Researcher: The target is heat shock protein 15, a bacterial RNA-binding protein. What is the site like?

Modeller: It is rich in lysine and arginine, with an exposed tryptophan, and spans helices, loops and the target's C-terminal region.

Researcher: This is the target sequence: MTATTTDDTRVRLDKWLWAARFYKTRNLAKQAIEGGKVHYNSQRTKPGKLVEPGAKVTLRLGWQECIVVVDDISDRRRGAPEAQKLYHETDDSVKRREELSWQRKTMQAAQLPPARRPSKKDRRDIQRFREQNGL

The starting minibinder is: SLDAIIEALDDTQEALIYTTIQLEKAGELSPEDRARRVRIMHMIEALIFKYDEEYDRQEAANQ

Structure prediction before any mutation:
Amino acid sequence: MTATTTDDTRVRLDKWLWAARFYKTRNLAKQAIEGGKVHYNSQRTKPGKLVEPGAKVTLRLGWQECIVVVDDISDRRRGAPEAQKLYHETDDSVKRREELSWQRKTMQAAQLPPARRPSKKDRRDIQRFREQNGL
Amino acid sequence: SLDAIIEALDDTQEALIYTTIQLEKAGELSPEDRARRVRIMHMIEALIFKYDEEYDRQEAANQ
């Protein structure tokens, strides 16, 4: 039996970005797409673009640029562990983002007064909690 | 707006998760209170889904 992608699994890019937890709301995703902060297969696109597995989505998130590949389609915004299954970041994108993060931490430590922010450990604890409880 | 409601719910769930973890680490969270907090977290998730369904209905009505 040949596997067939059904039209019922087609999801708008703005909804997919929201479901994948790149944006907190649908309107923020729409604004980012319309503002050119999101490219689909290396081209400007529209919020209503229907997402296909294997497509490359380029995201400008503040200071960073991330390139992700669509691994799955979802019309529901689930917890972070499930949302992370919808995509994977390319190796080059991960390396570039880690280099920029190191540079930014160095600059922030030199420029900012001490601020209380959730630690990287706290974020891992939150992710583990979500996984353990189906959130 | 629907966007504001969804954002508030998402922020509330994150805060509830974080504070629940901190209480658990401190040994100040009963099993009953933990279970109640987890139920609330799931209710928030369901509400976010319901409000997004309404968002889609409003978008479809505008087409």

Modeller: Its two helices both reach the target, bringing acidic side chains up to the basic ones, while binder Ile6 and Ile48 rest against target Trp18. All structures here are modelled, and every binding outcome is computed from them, not measured. Each design is compared with the reference, the best so far, which is initially this starting binder.

Researcher: What does Phe49Leu do in the binder's second helix?

Modeller: Predicted binding is reduced. Phe49 lies against target Arg76, and the leucine design has no reliable pose. A flat aromatic face probably suits the arginine better than a branched side chain does.

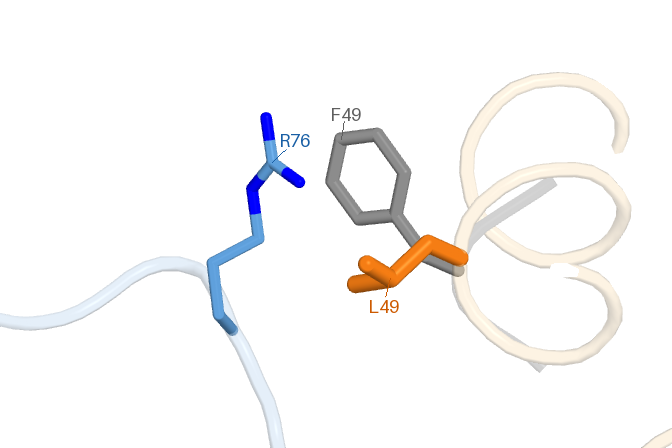
Phe49Leu beside target Arg76, with the old side chain in gray, the new one in orange and target residues in blue. The close-ups each come from a single predicted structure, whose polar contacts are dashed; the text follows the consensus of the predictions, so the two can differ.

Researcher: And Asp3Gln, at the start of the first helix?

Modeller: Computed binding goes down sharply. Asp3 nestles against target Thr25 and Asn27, hydrogen bonding to both, including the Asn27 backbone. The variant cannot be placed with confidence, so the loss could reflect glutamine's extra length or its lack of charge.

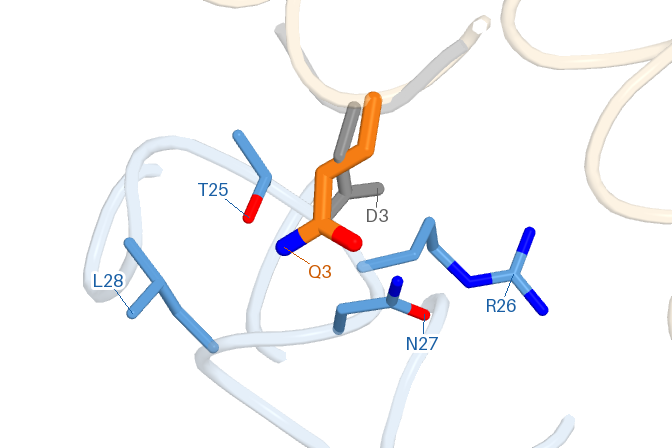
Asp3Gln, laid onto the reference pose, with target Thr25, Arg26 and Asn27.

Researcher: How does Glu14Leu fare, further along that helix?

Modeller: It is predicted to be very damaging. Glu14 forms a salt bridge with target Arg130, which leucine cannot do. That is a plausible cause, though no dependable pose emerges.

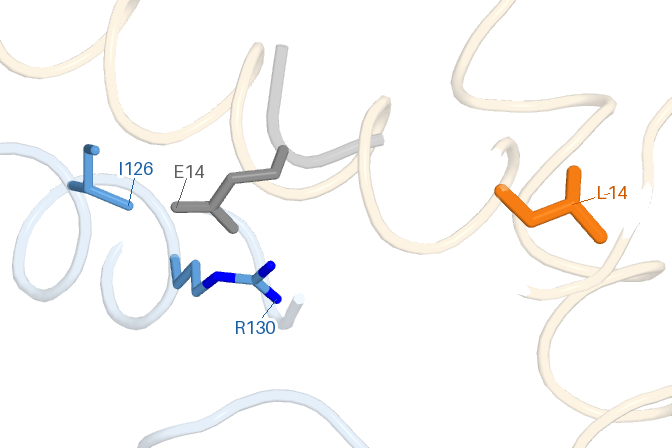
Glu14Leu, overlaid on the reference pose, with target Ile126 and Arg130.

Researcher: What about Glu14Trp?

Modeller: Predicted binding is again greatly reduced, and the placement is uncertain. Tryptophan can stack on arginine, but here it apparently cannot stand in for the charge pair with target Arg130.

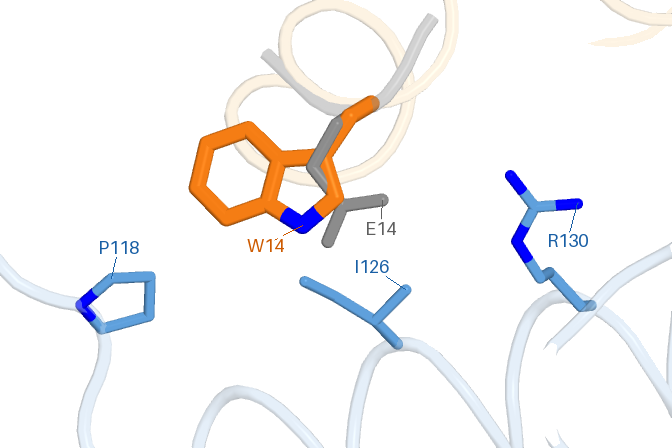
Glu14Trp with target Pro118, Ile126 and Arg130.

Researcher: What happens with Tyr55Leu, in the second helix?

Modeller: It is predicted to weaken binding severely. Tyr55 leans on target Arg26 and Asn27 and hydrogen bonds to Asn27 and Lys30. Leucine has neither the ring nor the hydroxyl, and with no trustworthy pose, this design cannot tell us which matters.

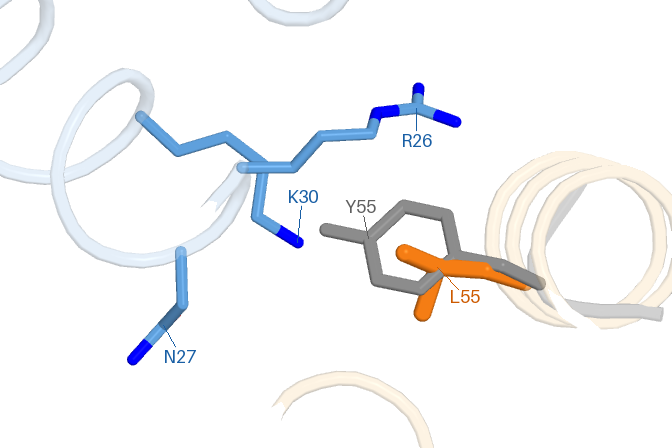
Tyr55Leu with target Arg26, Asn27 and Lys30.

Researcher: And Asp3Glu?

Modeller: Computed binding drops steeply, leaving the pose unresolved. The charge survives, so charge alone is not enough. Since glutamine and glutamate are both one carbon longer than aspartate, the fit against target Thr25 and Asn27 seems to need the shorter reach.

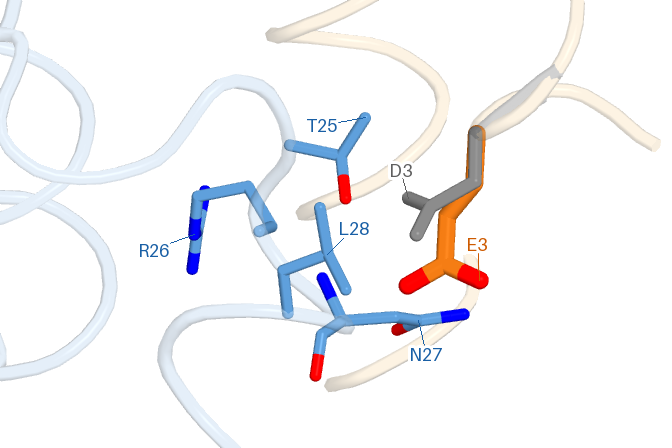
Asp3Glu, superimposed on the reference pose, with target Thr25, Arg26 and Asn27.

Researcher: What comes of Glu45Gln in the second helix?

Modeller: Predicted binding is essentially unchanged. Glu45 only grazes target Arg77 to Gly79, Gly134 and Leu135, whereas glutamine hydrogen bonds to the Arg77 backbone. Elsewhere, binder Asp3 gains a hydrogen bond to the target Arg26 backbone, binder Glu14 and Phe49 add packing, and binder Tyr55 stops packing against target Asn27. The charge at 45 looks dispensable in this pose, and the starting design remains the reference.

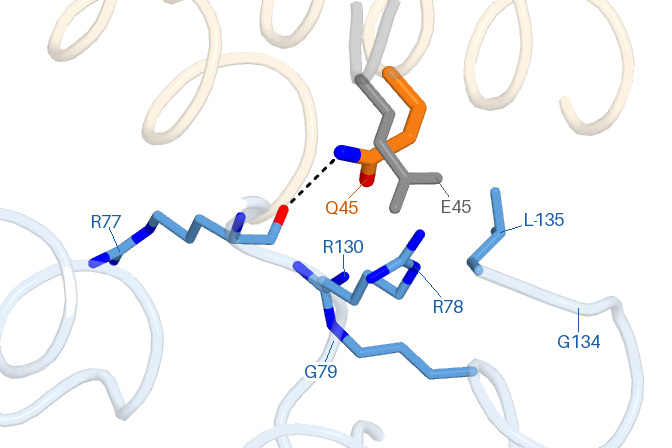
Glu45Gln with target Arg77, Arg78, Gly79, Gly134 and Leu135.

Researcher: How about Asp56Trp, near the end of that helix?

Modeller: The replacement is predicted to be damaging. Asp56 makes salt bridges with target Lys15 and Arg26. The variant has no settled pose, but a bulky neutral ring presumably makes a poor partner for two positive charges.

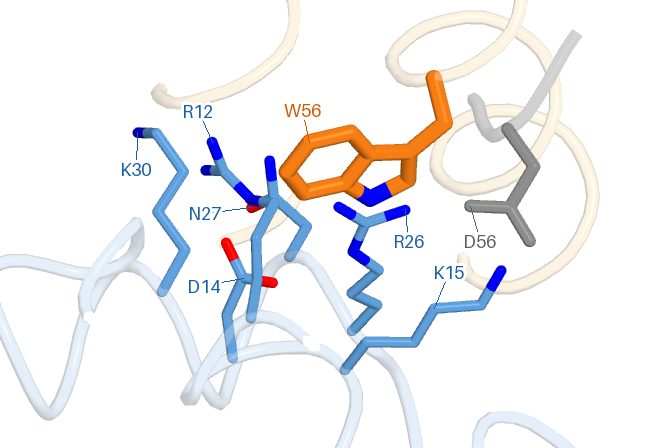
Asp56Trp with target Lys15, Arg26 and nearby residues.

Researcher: And next door, Tyr55Phe?

Modeller: Predicted binding is reduced, though less than with leucine. Only the hydroxyl is removed, which points to its hydrogen bonds with target Asn27 and Lys30. The milder loss suggests the ring contributes too, although neither variant is reliably positioned.

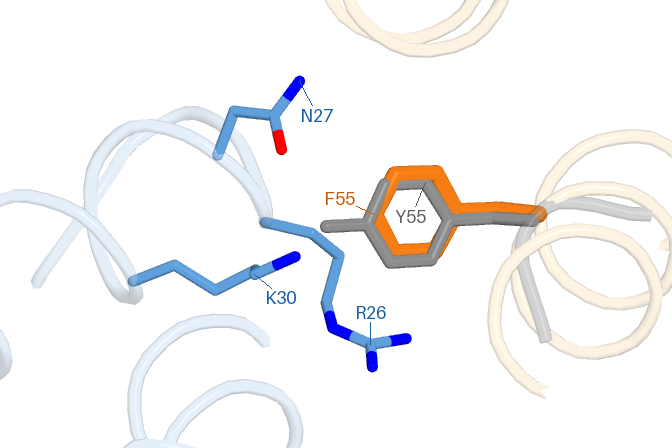
Tyr55Phe with target Arg26, Asn27 and Lys30.

Researcher: What does Asp11Tyr do in the first helix?

Modeller: Computed binding goes down a long way. Asp11 pairs with target Lys24, and tyrosine swaps that charge for bulk. Either change could be responsible, as there is no firm pose to inspect.

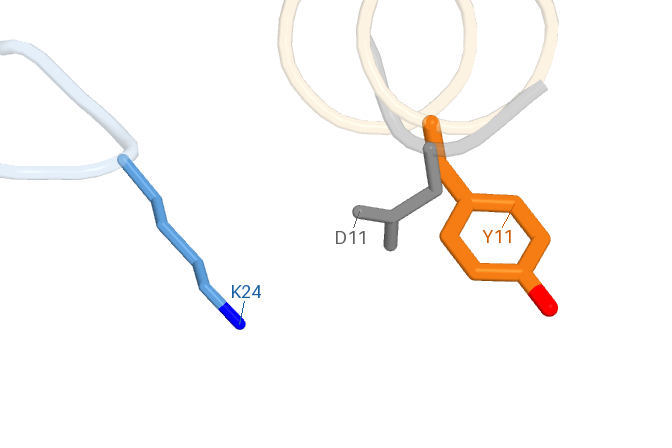
Asp11Tyr beside target Lys24.

Researcher: And Asp52Glu in the second helix?

Modeller: It is predicted to weaken binding greatly. Asp52 bridges target Lys15 and Arg26 while sitting against target Trp18. The variant's placement is doubtful, but I infer that an extra carbon carries the carboxylate out of a position that serves all three.

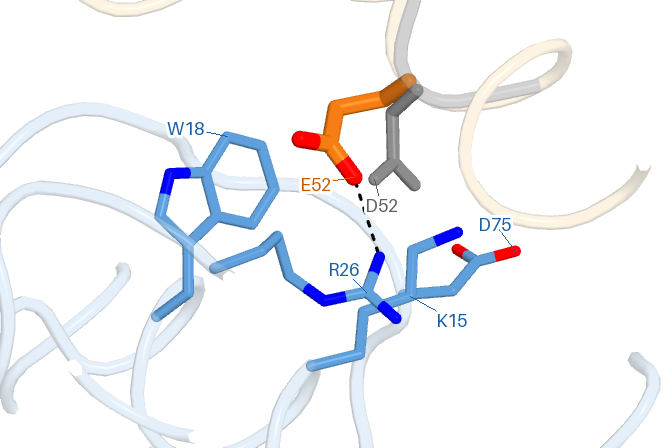
Asp52Glu with target Lys15, Trp18, Arg26 and Asp75.

Researcher: How does Glu14Tyr compare?

Modeller: Predicted binding is reduced, again without a clear pose. Tyrosine cannot form the salt bridge with target Arg130 either. It costs less than leucine or tryptophan, for reasons the contacts do not reveal.

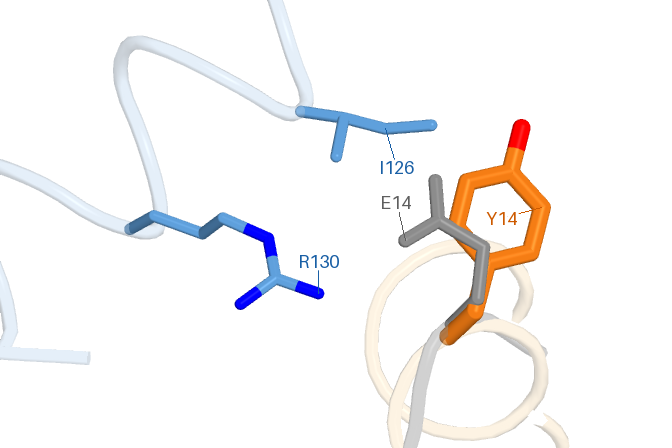
Glu14Tyr with target Ile126 and Arg130.

Researcher: What about Lys25His, at the far end of the first helix?

Modeller: Predicted binding is improved. Binder Lys25 forms a salt bridge with target Asp125 but also sits close to the positive target Lys121. Histidine, shorter and mostly neutral, only brushes both, so relief from repulsion may outweigh the lost bridge. Binder Asp3 also gains the Arg26 backbone bond and binder Tyr55 loses its Asn27 packing, but both shifts accompany Glu45Gln with no net effect. The Lys25His design becomes the reference.

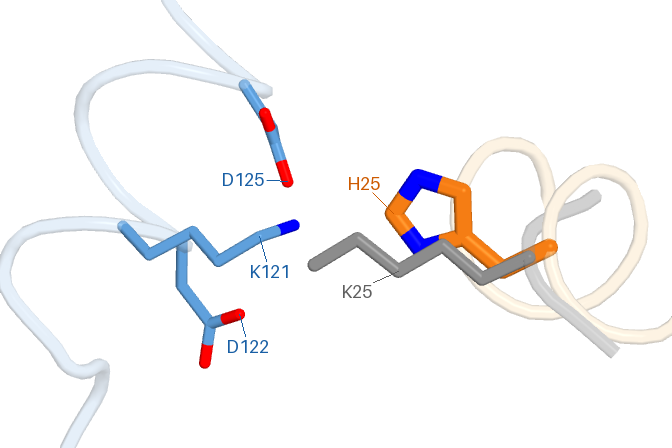
Lys25His with target Lys121, Asp122 and Asp125.

Researcher: On that background, what does Glu14Ile do?

Modeller: Computed binding falls heavily, with no convincing pose. Like leucine, tryptophan and tyrosine, isoleucine gives up the charge that pairs with target Arg130, which is the likeliest common cause.

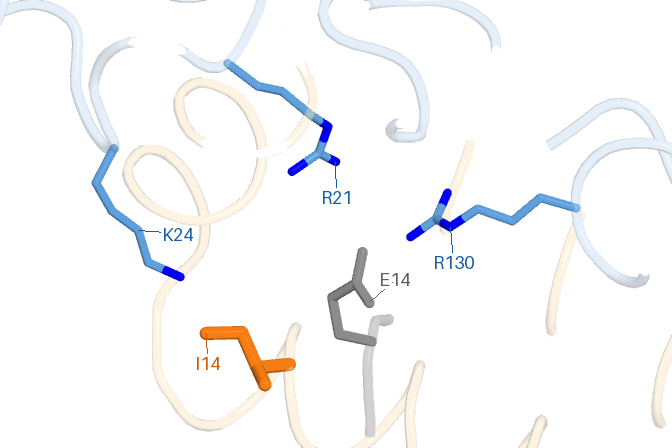
Glu14Ile, laid onto the reference pose, with target Arg21, Lys24 and Arg130.

Researcher: And Glu45Ala?

Modeller: It is predicted to weaken binding. In this reference Glu45 just skims target Arg78, Gly134 and Leu135, and alanine keeps no stable contact. Binder Glu14 gains a salt bridge to target Arg123 and binder Ile17 reaches target Leu135, so the contacts explain the loss poorly. Since glutamine is tolerated on the earlier background, a long polar side chain may be what counts.

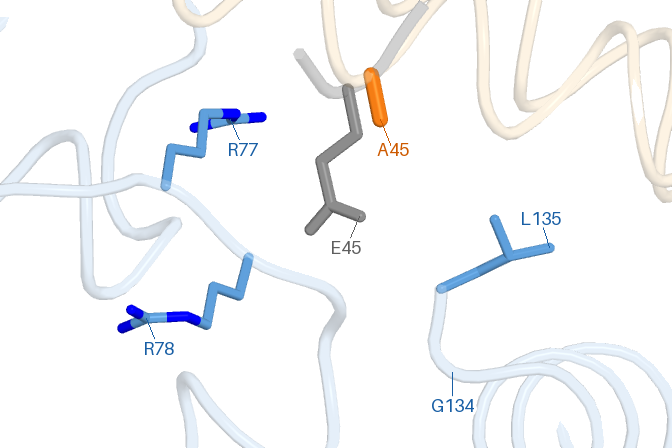
Glu45Ala with target Arg77, Arg78, Gly134 and Leu135.

Researcher: What happens with Phe49Ala?

Modeller: Predicted binding is strongly reduced. Phenylalanine covers target Arg76, while alanine hardly reaches it. Together with the smaller loss for leucine, this suggests that the position needs a broad packing surface.

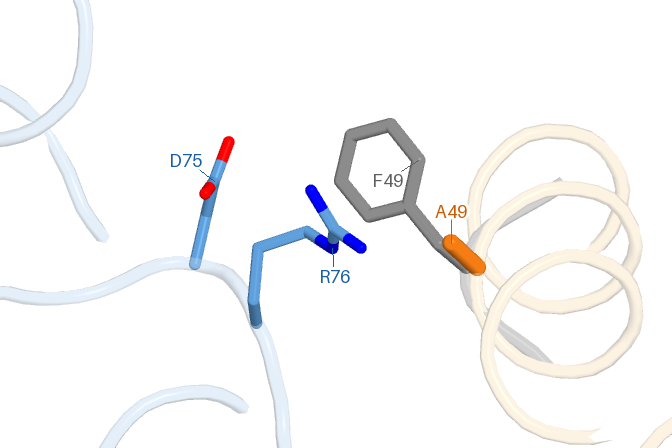
Phe49Ala with target Asp75 and Arg76.

Researcher: How does Glu7Trp fare in the first helix?

Modeller: The replacement is predicted to be highly damaging. Glu7 rests against target Lys24 and Thr25, and the variant finds no secure pose. Tryptophan may crowd that loop, and it also removes a negative charge near a basic surface.

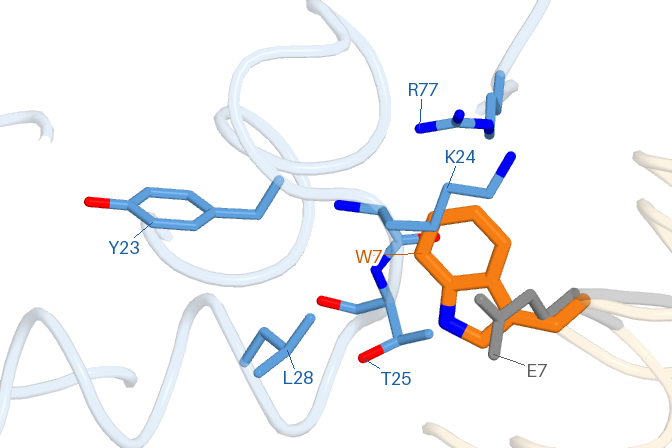
Glu7Trp, overlaid on the reference pose, with target Lys24, Thr25 and their neighbors.

Researcher: And Gln13Glu, in the same helix?

Modeller: Computed binding goes down. Gln13 has only glancing contact with target Arg130 and Leu135, while glutamate makes a salt bridge with Arg130. Binder Glu45 also gains a bridge to that arginine and packs against Leu135. These gains do not account for the result, though crowding acids around one arginine might carry a cost.

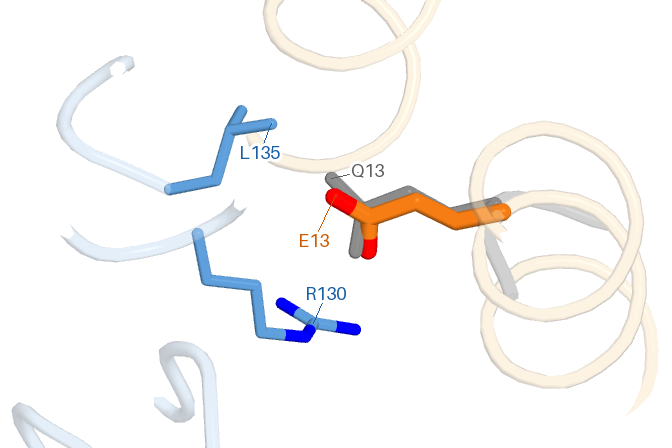
Gln13Glu with target Arg130 and Leu135.

Researcher: What does Met41Lys do in the second helix?

Modeller: Predicted binding is greatly improved, and this design becomes the reference. Met41 packs against target Phe129 and Leu135, whereas lysine forms a salt bridge with target Glu82, and the pose shifts. Binder Asp10 adds a salt bridge to target Lys24 and packs against Arg77, and binder Gln13 hydrogen bonds to the target Gly79 backbone. Binder Asp3 loses its hold on target Thr25 and the Arg26 backbone. The benefit probably comes from the whole rearrangement as well as the new charge pair.

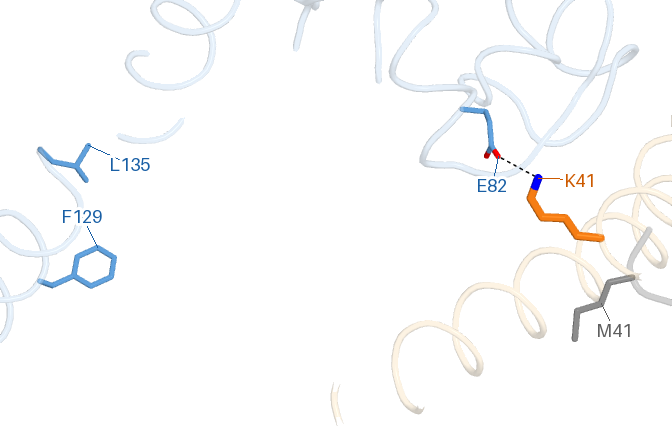
Met41Lys with target Glu82, Phe129 and Leu135.

Researcher: Which design is best overall?

Modeller: Lys25His+Met41Lys, whose predicted binding is greatly improved over the start, with a confidently modelled interface. Its sequence is: SLDAIIEALDDTQEALIYTTIQLEHAGELSPEDRARRVRIKHMIEALIFKYDEEYDRQEAANQ

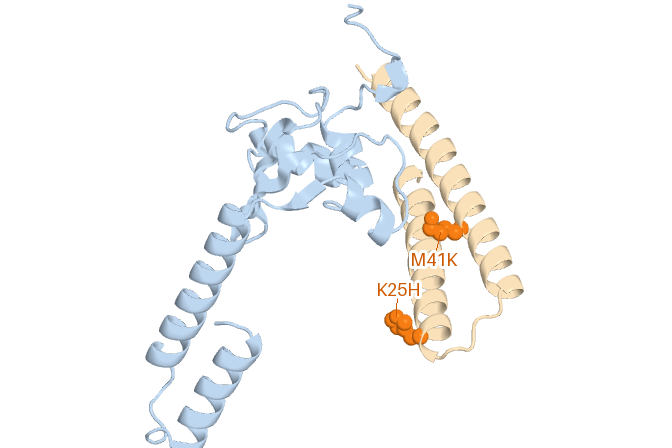
The final complex, with the target in pale blue, the binder in pale orange and the replaced side chains as orange spheres.

Researcher: So what does this target want from a binder?

Modeller: The predictions favor well-placed acids facing its basic surface. In the final pose, binder Asp52 and Asp56 share target Lys15 and Arg26, and binder Glu59 meets target Lys30. Binder Asp10 engages target Arg21, Lys24 and Arg77, with binder Glu7 and Asp11 also at Lys24. Binder Glu14 now pairs with target Arg21, and binder Glu45 with target Arg78. The target's C-terminal region no longer carries the interface, so lessons from the earlier pose, including the benefit of binder His25, may not all transfer.

Shape matters too. The predictions favor short aspartates at binder positions 3 and 52, phenylalanine at 49 against target Arg76, and tyrosine at 55 with its hydroxyl near target Asn27. Binder Ile6 and Ile48 cover target Trp18, though their importance is untested. A positive charge is favored at binder position 41, where it reaches target Glu82.

They disfavor trading interface acids for hydrophobic or aromatic residues, lengthening those two aspartates, stripping the aromatic rings and trimming position 45 to alanine. Nor does another acid automatically help: Gln13Glu adds salt bridges, yet its computed binding goes down.